Interviewer: What is the target?

Designer: A J domain-containing protein from Eutreptiella gymnastica, or possibly one domain of it.

Interviewer: The target sequence is: MSTRALQLAPAFLPPYLHRARAHRCLQRWPQALHDLQAALALGTADSVRFRADIELEAGYVTAEQHHRETQELLPDYPKALGLTGSCTLQVVRRTYWGLAKKFHPDRFVGATEEERQAAVARFQAVSEAYRVLSDPELRAEWEMRSSVWTPPHMRLNVVG

The starting binder, an 83-residue minibinder, is: SPERRRRIRKRIRELKRALRENRRDLREVKREIKKDKRLLKKTKSPRMKKVLKLDIKFDKSERDDIRLAIKEIKREIRELKAQ

Here is the predicted structure of the unmutated complex.
């Protein structure tokens, strides 16, 4: 009832709430939060009447922003292996062993310090990508976190 | 059901393709190990011997990884055919 009530009466909502929803749809979460906080600060009869709806919308904005920020912190593991297309386990495995052999630190003993540090960094990145992409559970978790998050109650046909 | 059996047959075809590719990769890595072992016998530089021994170690690990993948693909095919 609470979420549906906000959506059933858009013509009577404060301008800040309408603009915040527009900002949320455009993935402008700081601007949406600013408008929602401004709406709460007004203390008008409308802002008091719609307080629960404004707070619920702010919760959605915060959750979506957090999901996007978590997604942006996720490593691009296929890119670390130089893969741009299909990332089947067989391709991942073959690519990993070739790169791991190429960049293993023991091959760079006589190289400059800069070259050794670059090789170590590359070897570590390739090894981490293999660890995640070759384990079905880790890969499934990484793939799930990479997808667009939708709140559970917005997954119903009501949102469509 | 006919739709379930079609999906199972499609999956088996995909696994048989993967099996062929892994068997090819296995042959290639075995050839690389043989080549590196021959070169190791001819190489006099201690530094190059260390590099070749490292290469052989990684190639043997890749070989074993491919062997495990082949074993798992064969197991999955057997399980699907039992359905």
């Amino acid at each position: 009832m609470s979420t549906r009530a906000l959506q059933l009466a858009p013509a009577f909502l404060p301008p800040y709430l309408h603009r915040a929803r527009a900002h949320r749809c455009l993935q402008r979460w700081p601007q949406a939060l600013h408008d929602l906080q401004a709406a709460l600060a007004l203390g008008t009869a409308d802002s008091v009447r719609f307080r629960a709806d404004i707070e619920l919308e702010a919760g959605y904005v915060t959750a979506e922003q957090h999901h996007r920020e978590t997604q942006e912190l996720l490593p691009d593991y296929p890119k670390a292996l130089g893969l741009t297309g299909s990332c089947t386990l067989q391709v991942v495995r073959r690519t990993y062993w070739g790169l791991a052999k190429k960049f293993h630190p023991d091959r760079f003993v006589g190289a400059t310090e800069e070259e050794r540090q670059a090789a170590v960094a590359r070897f570590q990145a390739v090894s981490e990508a293999y660890r995640v992409l070759s384990d079905p559970e880790l890969r499934a978790e990484w793939e799930m976190r990479s997808s667009v998050w939708t709140p559970p109650h917005m997954r119903l046909n009501v949102v469509g | 059901s006919p739709e379930r059996r079609r999906r199972i047959r499609k999956r088996i075809r995909e696994l048989k393709r993967a099996l062929r590719e892994n068997r090819r990769d296995l042959r290639e890595v075995k050839r690389e190990i043989k080549k590196d072992k021959r070169l190791l016998k001819k190489t006099k530089s201690p530094r190059m011997k260390k590099v070749l021994k490292l290469d052989i170690k990684f190639d043997k690990s890749e070989r074993d990884d491919i062997r495990l993948a082949i074993k798992e693909i064969k197991r999955e095919i057997r399980e699907l055919k039992a359905q």

Where do they meet?

Designer: On a mostly helical, positively charged surface of the target that includes R93, R94, K101 and R107, along with Q90, W97, A100, D106, Y130 and the loop residue H104. The binder approaches it with its first and second helices. All structures and outcomes here are computational predictions, not laboratory measurements.

Interviewer: Does D55Y, in the binder's second helix, disrupt association with the target?

Designer: Yes, it is predicted to disrupt it severely. D55 rests against the target's K101 and forms a salt bridge with R107. With tyrosine, no reliable binding arrangement emerges, perhaps because a bulky, neutral ring replaces a small acid between positive side chains. The starting design remains our reference, the best so far.

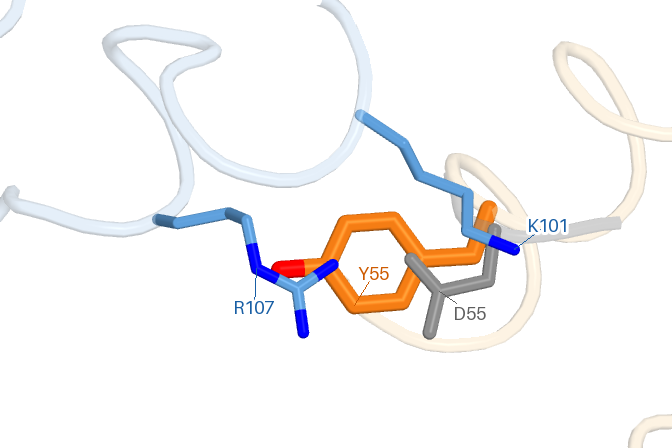
D55Y laid onto the earlier design's pose near target K101 and R107, with the old side chain gray, the new one orange and target residues blue. The close-ups each come from a single predicted structure, whose polar contacts are dashed; a bond that most other predictions lack is treated as absent in the text.

Interviewer: Is the S61G variant likely to gain or lose affinity?

Designer: Likely to gain, and it becomes the reference. Serine 61, in the second helix, lies against the target's W97, while glycine only grazes it. Glycine usually destabilizes helices, but removing the side chain may let the large indole ring settle more comfortably.

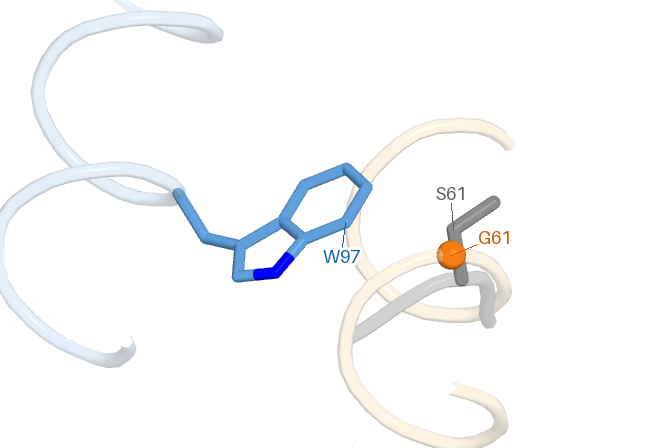
S61G beside target W97.

Interviewer: How would you label N22D, in the first helix: gain, loss or neutral?

Designer: A predicted gain. The asparagine hardly reaches the target's Q90 and R93, whereas aspartate hydrogen-bonds to Q90 and forms a salt bridge with R93. The binder's E21 and I66 also gain contact with Q90 and R93, respectively. Adding negative charge with little change in shape seems to suit this basic patch, and D22 joins G61 in the reference.

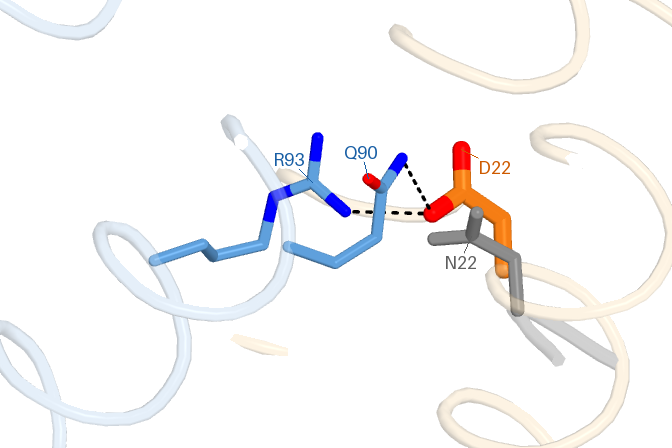
N22D with target Q90 and R93.

Interviewer: Suppose D65E is introduced in the second helix. What happens to binding?

Designer: It is expected to weaken sharply, so D65 stays. Both acids touch the target's R93 and W97 and hydrogen-bond to W97 and Y130. Elsewhere, though, the binder's E21 loses contact with Q90, L54 with H104, and I66 with R93. I infer that the longer glutamate keeps its hydrogen bonds by nudging the binder out of position.

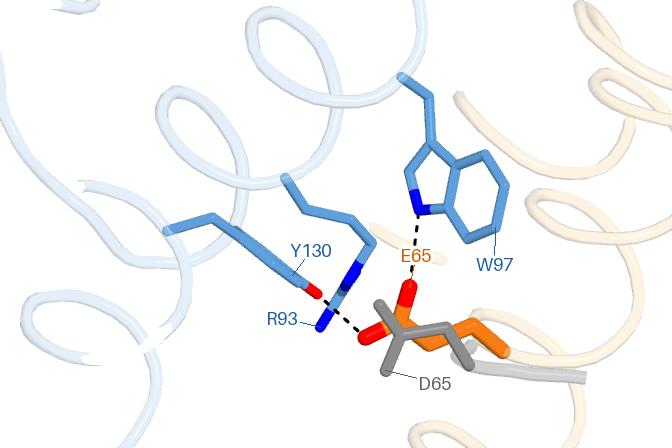
D65E among target R93, W97 and Y130.

Interviewer: Would the D55W variant bind more weakly than the reference, or more strongly?

Designer: Much more weakly, the prediction says. Tryptophan cannot reproduce the aspartate's salt bridge to the target's R107, and as with tyrosine, the complex has no dependable pose. Lost charge, added bulk or both could be responsible. We keep D55.

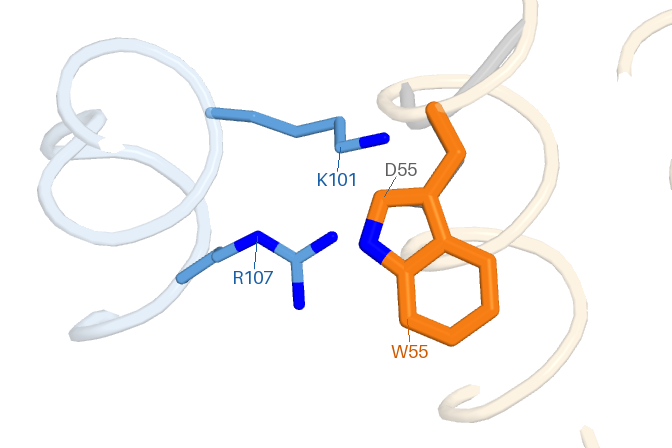
D55W laid onto the earlier design's pose near target K101 and R107.

Interviewer: Would E21Q, in the first helix, outcompete the reference?

Designer: Plausibly not; they are modelled as evenly matched, so E21 remains. Glutamine preserves the contact with the target's Q90 but gives up the salt bridge to R94. The binder's E28 and E62 pair with R94 instead, which may compensate.

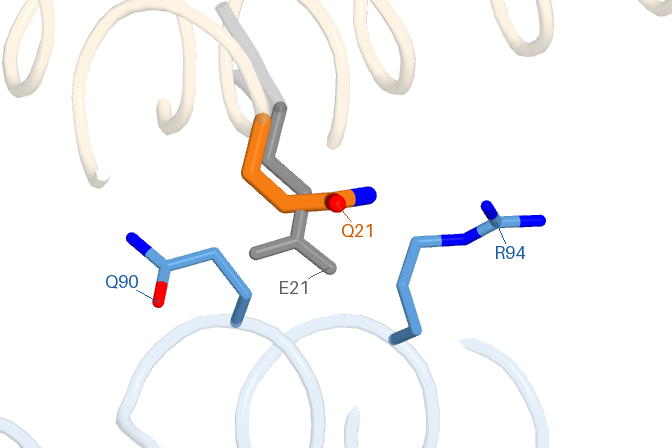
E21Q near target Q90 and R94.

Interviewer: Does E21D disrupt association?

Designer: Yes, predicted association weakens, and the mutation is dropped. Aspartate retains the charge but makes no lasting contact with the target, losing both Q90 and R94. Taken with the glutamine variant, that suggests reach matters more than charge here.

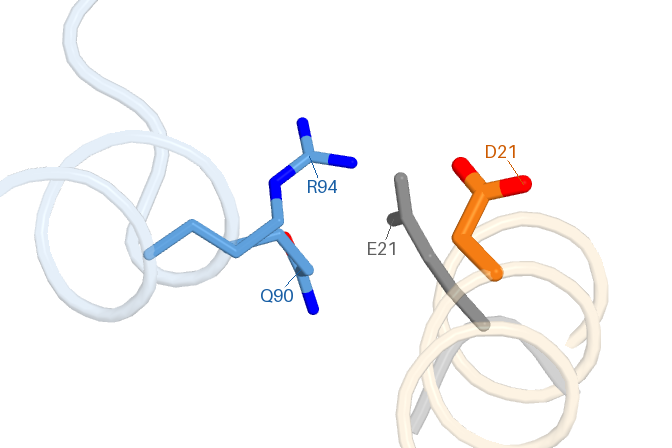
E21D near target Q90 and R94.

Interviewer: Is K50R likely to gain or lose affinity?

Designer: Likely neither; predicted affinity holds and the reference is unchanged. Neither lysine nor arginine at this second-helix position engages the target consistently, so exchanging the positive side chains has little to act on.

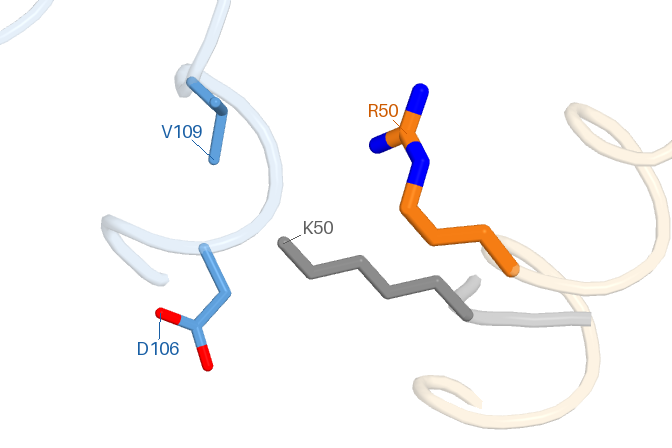
K50R with target D106 and V109.

Interviewer: Gain, loss or neutral for E62L, also in the second helix?

Designer: A large predicted loss, so E62 stays. Glutamate lies against the target's W97. Leucine touches both W97 and R93, while the binder's E21 loses Q90. A branched, nonpolar side chain may sit poorly beside the target's arginines, but the contacts alone don't explain so large a drop.

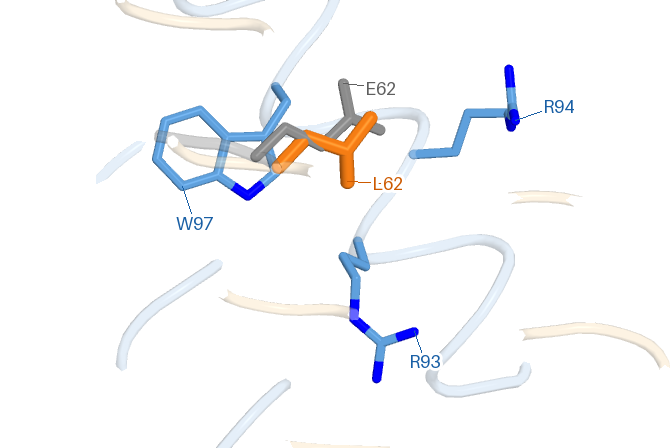
E62L near target R93, R94 and W97.

Interviewer: Suppose the binder carries L54E. What then?

Designer: Binding would probably weaken greatly, and we keep leucine. From the second helix, L54 leans on the target's H104; with glutamate, no trustworthy pose is found. The target's acidic D106 is close by, so charge repulsion may add to the loss of nonpolar contact.

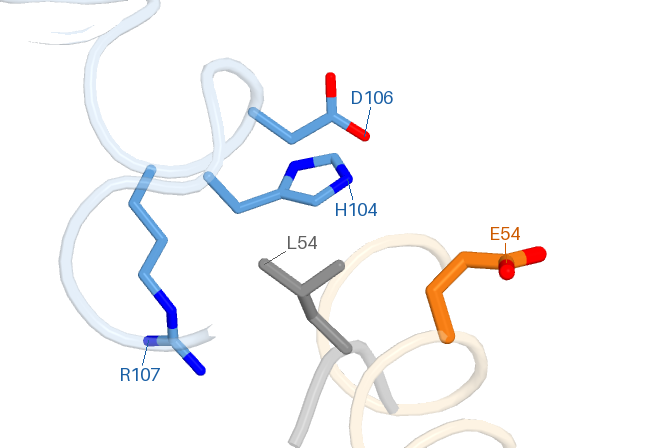
L54E near target H104, D106 and R107.

Interviewer: Would F58M bind more weakly than the reference, or more strongly?

Designer: More strongly, by prediction, and it is carried forward with G61 and D22. Phenylalanine 58, in the second helix, nestles among the target's W97, A100, K101, H104 and F123. Methionine keeps all of these except F123. Its flexible, nonpolar chain may fit the hollow better than a rigid ring.

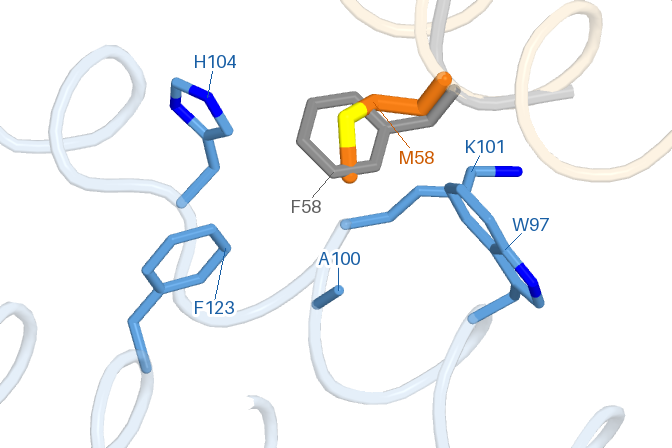
F58M among target W97, A100, K101, H104 and F123.

Interviewer: Would M58S outcompete this new reference?

Designer: No, it is predicted to lose, so methionine stays. Serine touches only the target's K101, giving up W97, A100 and H104, and the binder's L54 also loses H104. A small, polar side chain presumably leaves the hollow underfilled.

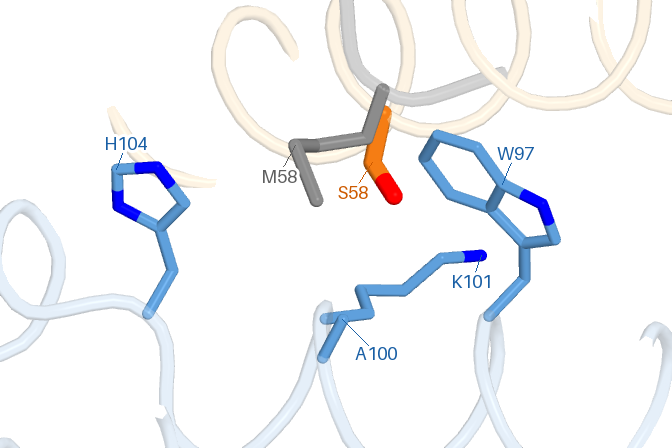
M58S near target W97, A100, K101 and H104.

Interviewer: Does I66P disrupt association?

Designer: Yes, the predicted disruption is severe, and I66 is retained. Isoleucine rests against the target's R93, while the proline variant has no credible pose. Proline lacks a backbone amide hydrogen and may distort the second helix right beside the binder's D65.

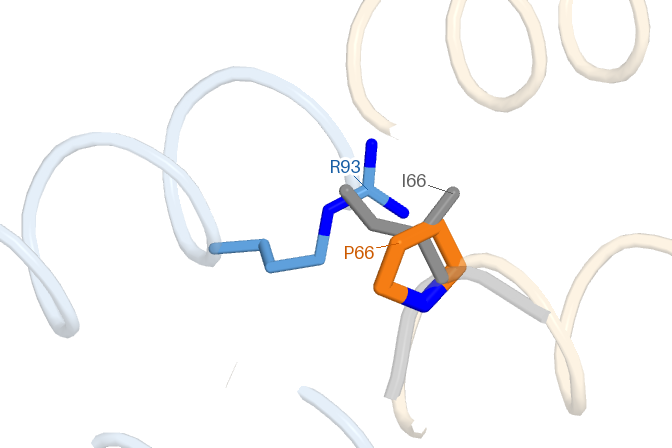
I66P laid onto the earlier design's pose near target R93.

Interviewer: Is E62Y likely to gain or lose affinity?

Designer: Predicted affinity is about the same, so we stay with E62. Tyrosine extends the contact from the target's W97 to R93 and R94. The binder's D65 gains a salt bridge with R93 and D22 lies closer against Q90, but D25 loses its salt bridge with R93, and I66 its contact there. These shifts may cancel out. Since tyrosine is tolerated, lost charge alone cannot explain the leucine result.

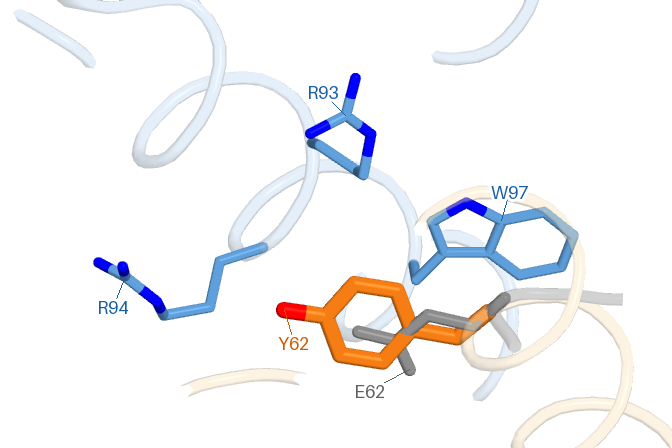
E62Y beside target R93, R94 and W97.

Interviewer: How would you label L54I?

Designer: Neutral in predicted binding, leaving L54 in place. Leucine touches the target's H104 and D106; isoleucine keeps both and adds R107, with no clear benefit. Either nonpolar shape appears to serve.

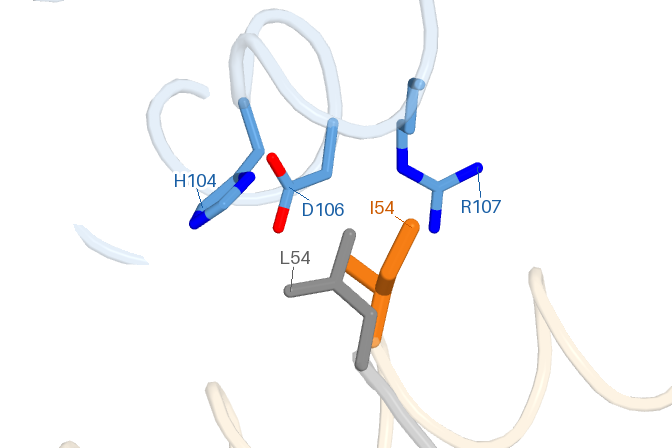
L54I beside target H104, D106 and R107.

Interviewer: Which design is best overall?

Designer: The one combining N22D, F58M and S61G. It has a confidently modelled interface and is predicted to bind far better than the start.

Its sequence is: SPERRRRIRKRIRELKRALREDRRDLREVKREIKKDKRLLKKTKSPRMKKVLKLDIKMDKGERDDIRLAIKEIKREIRELKAQ

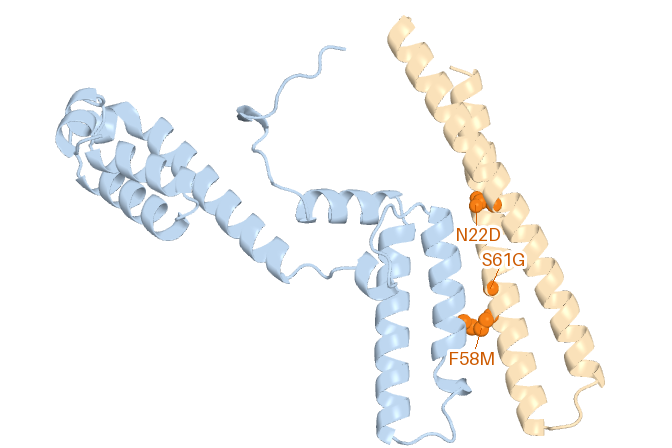
The whole final complex, with the target pale blue, the binder pale orange and the side chains that differ from the start as orange spheres.

Interviewer: What does this target want from a binder?

Designer: The predictions favor well-placed acids around a nonpolar center. The binder's D22 and D25 meet the target's R93, D25 and E21 meet R94, D59 meets K101, and D55 meets R107. Length matters too: position 21 favors glutamate or glutamine, while 65 favors the shorter aspartate for hydrogen bonding to the target's W97 and Y130.

In the center, they favor methionine at binder position 58, glycine at 61 beside the target's W97, leucine or isoleucine at 54 against H104, and glutamate or tyrosine at 62, with I66 against R93. They argue against large aromatics at 55, glutamate at 54 or 65, aspartate at 21, serine at 58, leucine at 62 and proline at 66.